Side-chain swaps in a minibinder against a Delftia HAD domain-containing protein

The site on this HAD domain-containing protein from Delftia posed a problem of mixed chemistry. Acidic loops lay alongside helices bearing arginines, leucines and aromatic rings, so a binder had to meet charges of both signs and cover greasy surface without leaving polar groups buried and unpaired. The binding outcomes here were computed from the interfaces of predicted structures, and nothing was measured.

Target sequence: MSSLDAIGEECEKRAPVRKPPVLFVDFDDVIALGTPYGGRHLLLRPQPVDLHLHLWHPPALAALLSVVAEAKPAIVLTTTWLRFLDLASARQLFQRTNAALLAEQLHPFGEAPQTVGQTRLQAIDAWMELHGQPKNYGILDDVESGTGLIGSRHDVAGRLFLCELGQGFRPEQVPSVLRVLGGP

Starting binder sequence: MSKLTPEEREAEKERARKFFEYWKRKGRRRGLSVEELDADEEQLLDLVEYGEGKSARERFREGLDAD

Co-folded model of the target and the binder:
């Protein structure tokens, strides 16, 4: 390498790290199907003793984990479970439910909650207004809660990935998600 | 009075209602019992109204710590 390249490397070491791609992740009908258990069981008493084994849909979780392992995105949660979770408790939940890689990849501002009166689209756009629109990003949602995203600027840009109710995130969706997370 | 103000308590109840509204809609399509979901919602609303005033986050953390 030339001396100019060495100088460039030194400057890059002091510069801010390149921002990772961002993946906006919903839970219900993405990785959690609600049967036998779902988010409501986290709030009720007594909790089922096997809740931690049956909260996530295994094929959907595995597909999501494969995306995360490959692209190492910063994860921003859009789930309605944010009405009772914060990042600390979401991290604990992932750690206790065989989803530790999701905990590792949570964005420092990893919550895009819907406040009163907001749509899912408005929640995501509010997050981007506060923190900047990522160059590379994808949105995982289901066909029902994601209805307001259909036809949005994110959908037109090819960033929206909808999951069918009762199926969740599927392995055949992984290559397309990786493309939007890995592209320029 | 509990740890929640009256305003905070009502906000917590509304969040619970909206959370269960979603599941009642989806659950019918998956054959979940509407009566069971209604009972689960009533339990949470009662816990917010008459319990120790614990938020959903506090309840969740307690469940995690018990493991």

The 67-residue binder met the site with three helices. Each round made one swap in the template, meaning the best design up to that point.

In round 1, D67L was predicted to improve binding, and it became the template. At the binder's C-terminus, Asp67 had formed a salt bridge with target Arg96. Leucine gave up that pairing but lay against target Leu42, Leu51, His52 and Arg96. A bulkier side chain with more hydrocarbon may have suited this patch, although contacts also shifted around binder Phe19 and Trp23.

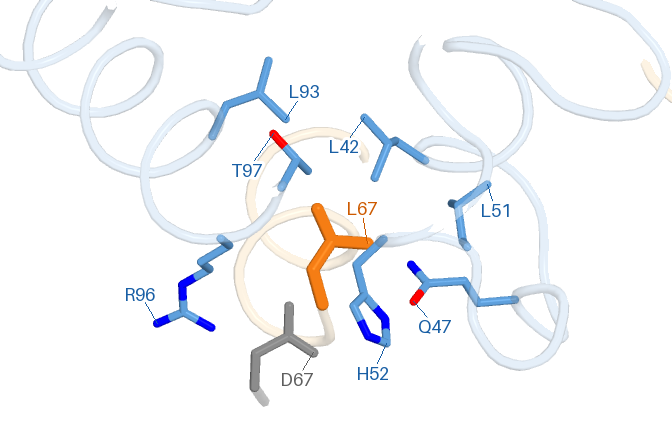
D67L near target Leu42, Leu51, His52 and Arg96, with the old binder laid onto the new pose, the old side chain gray, the new one orange and target residues blue. Only one of the repeated predictions is pictured each time, with dashes for its possible hydrogen bonds; the discussion ignores those that don't recur across predictions.

Round 2, K18E, left predicted binding about the same and was not kept. Lys18, in the binder's first helix, had only grazed target Arg83. Glutamate made no lasting contact despite its complementary charge.

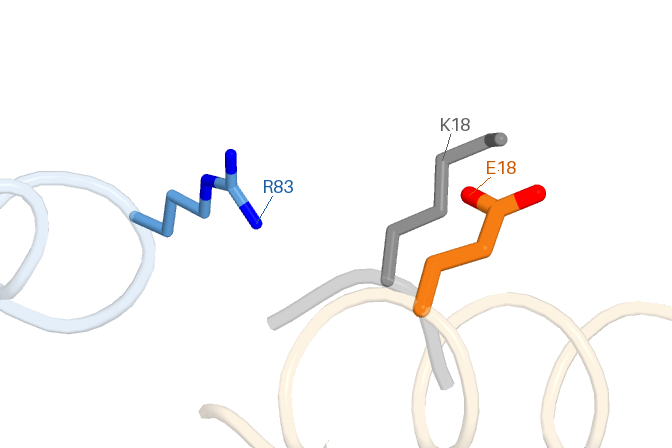
K18E beside target Arg83.

L67F, in round 3, was expected to have little effect on affinity. The ring kept leucine's neighbors and also reached target Gln47 and Thr97. The wider coverage apparently added nothing useful, and Leu67 stayed in the template.

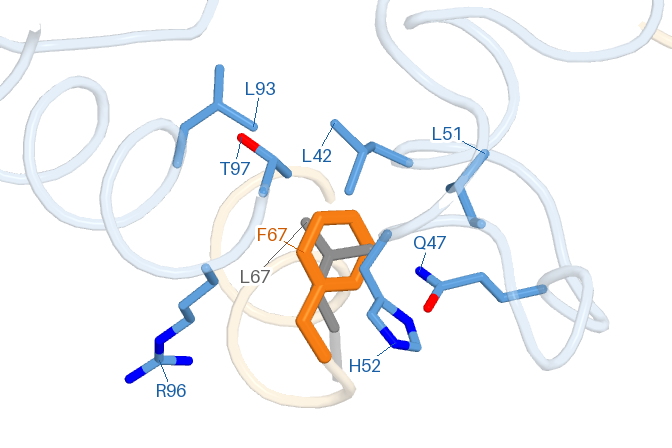
L67F among target Leu42, Gln47, Leu51, His52, Arg96 and Thr97.

Round 4 brought L44I, with no appreciable change in predicted binding. In the binder's second helix, leucine had rested on target Leu43, while isoleucine touched both target Leu43 and Leu44. Either aliphatic shape seemed adequate, and the template was retained.

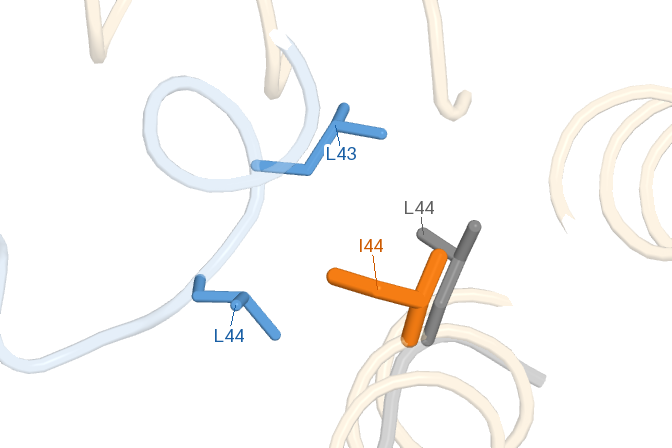
L44I opposite target Leu43 and Leu44.

With L67T in round 5, the design was predicted to bind worse, so the swap was dropped. Threonine lost the contacts with target Leu42, Leu51 and His52 and only brushed Arg96. Like the starting aspartate, it was short and polar, which may have been a poor combination here.

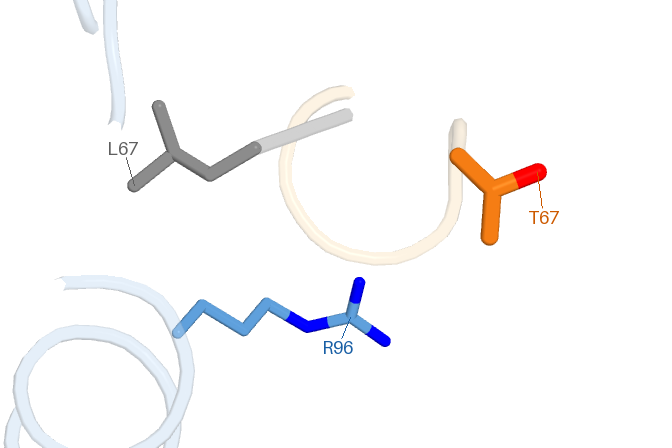
L67T near target Arg96, with the old binder laid onto the new pose.

Round 6, R30M, made little difference to expected affinity and was set aside. Arg30, in the binder's first helix, had formed a salt bridge with target Asp29 and a hydrogen bond to the backbone of target Leu33. Methionine lost both and lay against target Thr35 and Gly166. Its packing may have compensated, or the polar bonds may have been worth little in competition with water.

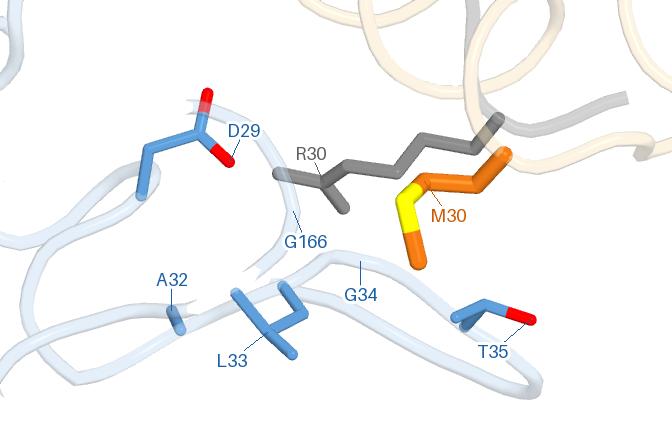
R30M with target Asp29, Leu33, Thr35 and Gly166.

Predicted binding held steady with R25E in round 7, and the template stood. Reversing this first-helix charge removed a salt bridge to target Glu144 and left no stable contact. The bridge therefore seemed dispensable, as ion pairs on protein surfaces often are.

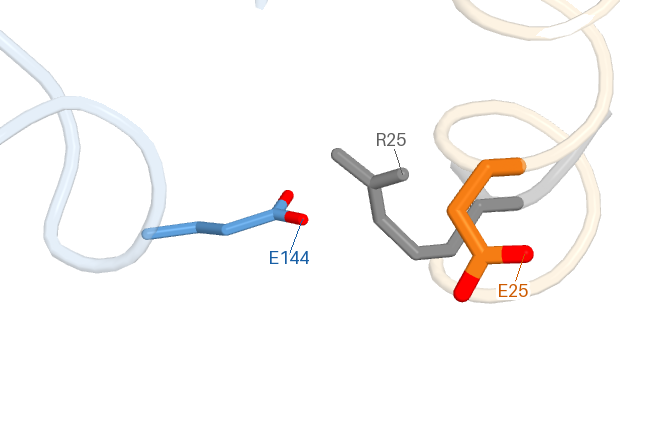
R25E beside target Glu144.

In round 8, D40I was predicted to weaken binding and was discarded. Asp40, in the binder's second helix, had paired with target Arg40 and touched target Leu44. Isoleucine contacted both but could not balance the arginine's charge. That probably contributed to the decline, even though binder Glu36 picked up a bridge to the same arginine. Other contacts, including that of binder Phe60 with target Trp81, also disappeared.

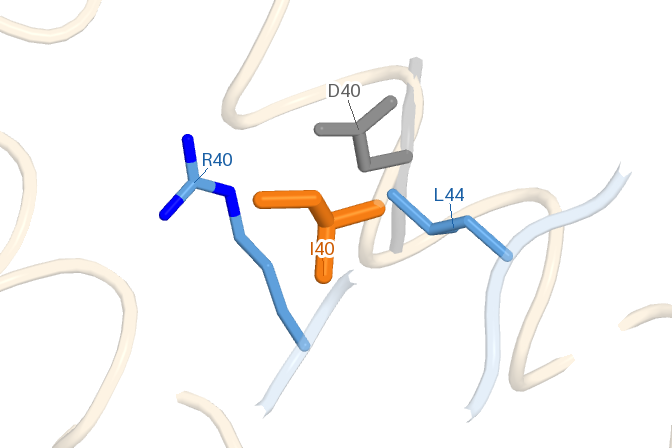
D40I with target Arg40 and Leu44.

Round 9 introduced R61E, which was expected to leave affinity roughly unchanged. From the binder's third helix, Arg61 had made a salt bridge with target Asp86 and a hydrogen bond to the backbone of target Phe84. Glutamate held no steady contact, suggesting that those bonds contributed little. The template kept arginine.

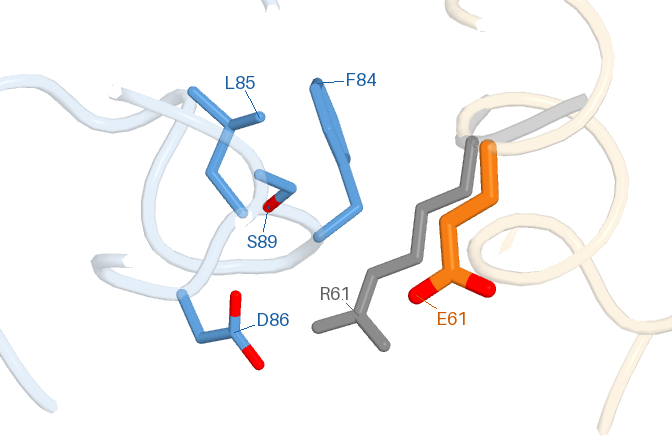
R61E near target Phe84, Leu85, Asp86 and Ser89.

F19Q, in round 10, was expected to enhance affinity and joined D67L in the template. Phe19, in the binder's first helix, had sat against target Thr80, Arg83 and Phe84. Glutamine preserved those contacts and added hydrogen bonds to Thr80 and Arg83, while binder Arg15 also settled against that arginine. The amide likely helped by satisfying polar groups that a phenyl ring could only cover.

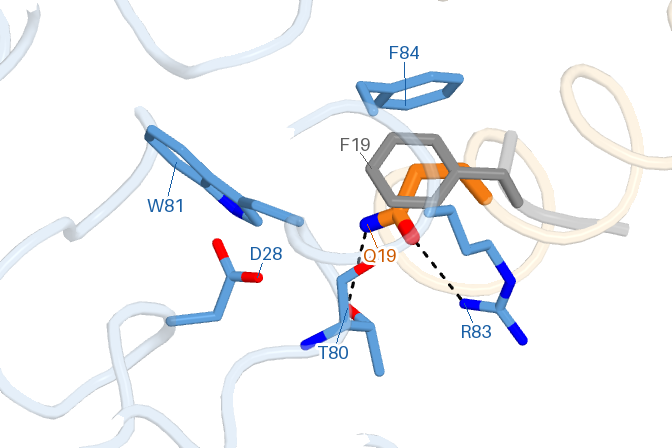
F19Q among target Thr80, Arg83 and Phe84.

Round 11, K18H, was predicted to be neutral for binding and was not carried forward. Histidine lost lysine's faint contact with target Arg83. Together with the glutamate result, this suggested that binder position 18 lay outside the working interface.

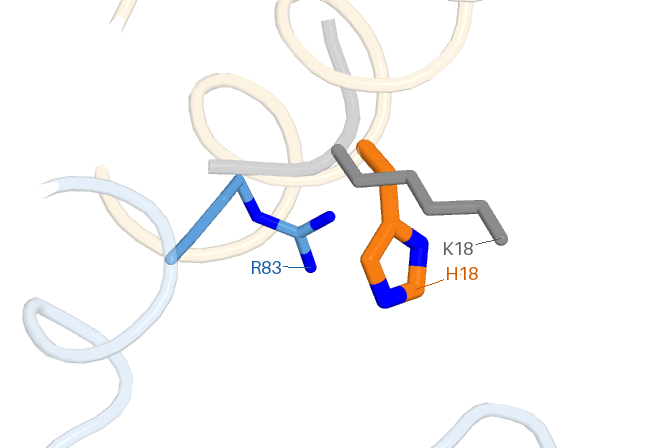
K18H beside target Arg83.

The swap in round 12, W23V, was predicted to impair binding, and the template kept tryptophan. From the binder's first helix, Trp23 had hydrogen-bonded to target Asp28 and nestled among target Gly39, Arg40, Leu43, Trp81 and Phe84. Valine scarcely reached Arg40, and binder Gln19 lost its hold on target Thr80. The large indole apparently filled this space and may also have steadied the glutamine one turn away.

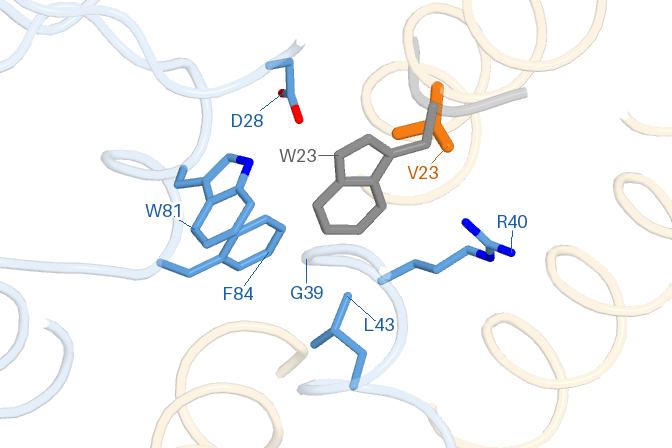
W23V with target Asp28, Gly39, Arg40, Leu43, Trp81 and Phe84.

In round 13, R29E gave about the same predicted binding and was not adopted. A salt bridge from the binder's first helix to target Glu144 gave way to neighboring negative charges. The contacts alone did not explain the tolerance, though water may have screened the repulsion.

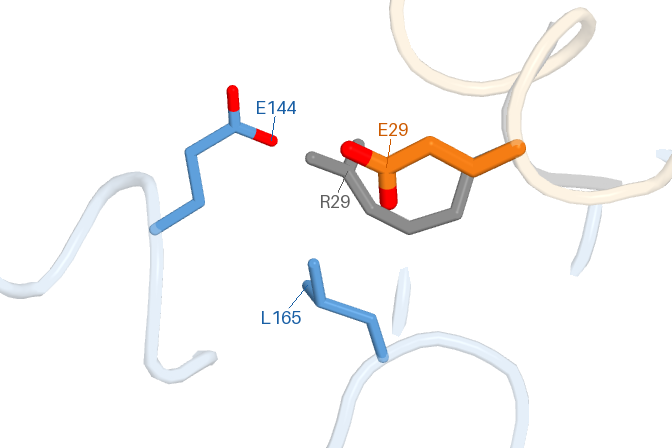
R29E near target Glu144 and Leu165.

Expected affinity hardly moved with L67R in round 14, so leucine remained. Arginine merely skimmed target Arg96 and gave up the contacts with target Leu42, Leu51 and His52. Threonine had lost the same contacts in an earlier template and fared worse, so covering this patch could not be the whole explanation. Leucine, phenylalanine and arginine did share greater size, but the contacts did not show why that would suffice.

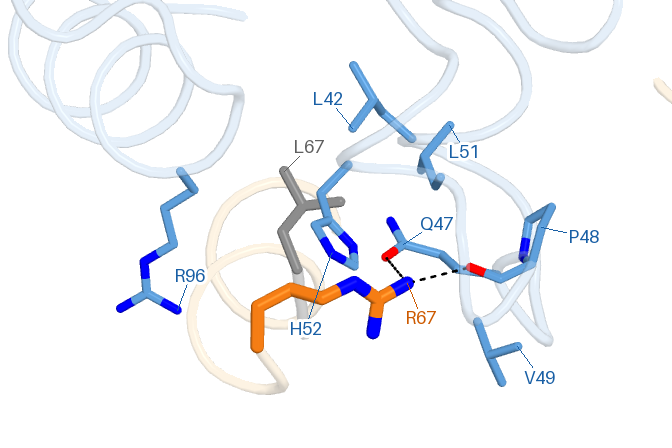
L67R among target Leu42, Gln47, Leu51, His52 and Arg96.

Round 15, Q43V, was predicted to diminish binding and was left behind. Gln43, in the binder's second helix, had leaned on target Leu44 and hydrogen-bonded to the backbone of target Arg45. Valine kept neither contact, presumably because it lacked both the reach and the amide. New contacts from binder Phe20 and Arg59 to target Leu43 did not make up the difference.

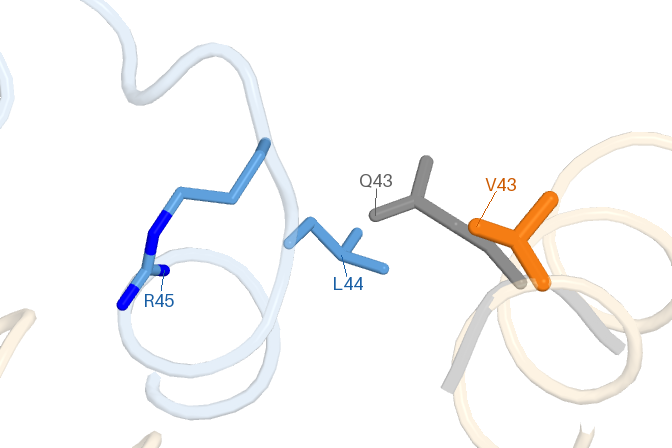
Q43V opposite target Leu44 and Arg45.

With A66H in round 16, the design was predicted to bind about as well as the template, which stayed in place. Ala66, at the end of the binder's third helix, had lightly touched target Gln47 and Arg96. Histidine only grazed Gln47, so its extra bulk seemed to find no use.

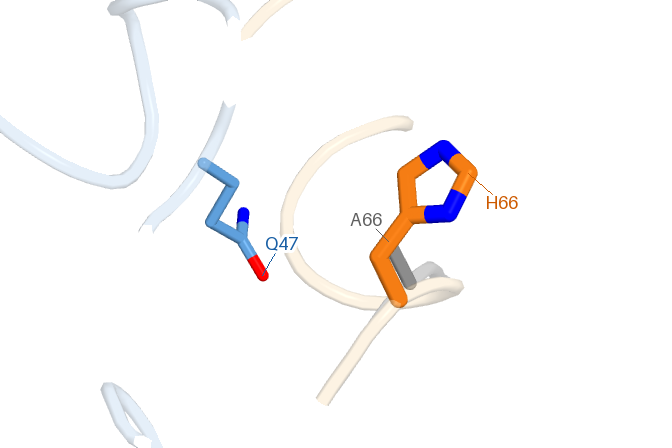
A66H beside target Gln47.

In round 17, A56L was predicted to strengthen binding greatly, and it entered the template. Ala56, in the binder's third helix, had rested against target Phe84, yet leucine made only glancing contact with target Leu43 and Phe84. These local contacts did not explain so large a gain. In the first helix, binder Tyr22 gained contact with target Thr80 and Ser145, and binder Lys26 acquired a hydrogen bond to the backbone of target Asp28 while losing a bridge to target Glu144. Leucine may therefore have acted indirectly, by adjusting how the helices sat on the site.

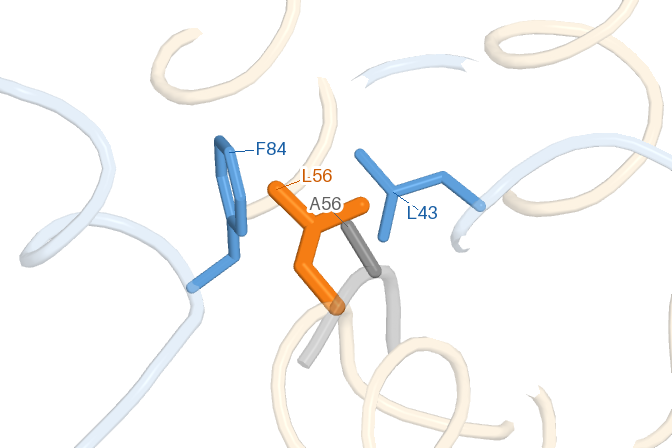
A56L near target Leu43 and Phe84.

The best design overall was F19Q+A56L+D67L. It was predicted to bind far better than the start, and its interface was modelled with confidence.

Final binder sequence: MSKLTPEEREAEKERARKQFEYWKRKGRRRGLSVEELDADEEQLLDLVEYGEGKSLRERFREGLDAL

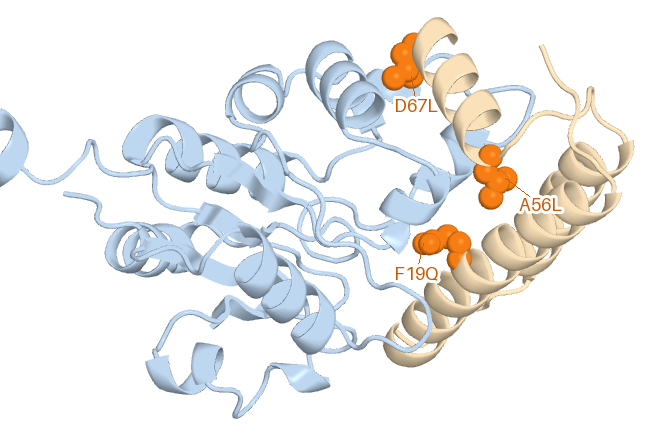
The whole final complex, with the target pale blue, the binder pale orange and the side chains of F19Q+A56L+D67L as orange spheres.

For this target, the predictions favored a first helix that combined packing with hydrogen bonds: a large aromatic donor, Trp23, reaching target Asp28, Trp81 and Phe84, and an amide, Gln19, meeting target Thr80 and Arg83. On the binder's second helix they favored an acid at position 40, facing target Arg40, and a long polar side chain at 43, reaching the backbone of target Arg45. Leucine was strongly preferred to alanine at binder position 56, and position 67 did best with a larger side chain, whether leucine, phenylalanine or arginine. Binder Lys26, paired with target Asp29 and Asp142, and binder Phe60, set among target Leu42, Leu43, Phe84 and Leu85, also lay in the interface, but neither was varied.

The changes to avoid, by these predictions, were valine at binder position 23 or 43, isoleucine in place of the acid at 40, and a short polar residue at 67. Binder arginines 25, 29, 30 and 61 could each be replaced singly with little predicted effect, so a salt bridge in a model was not enough to show that a position mattered.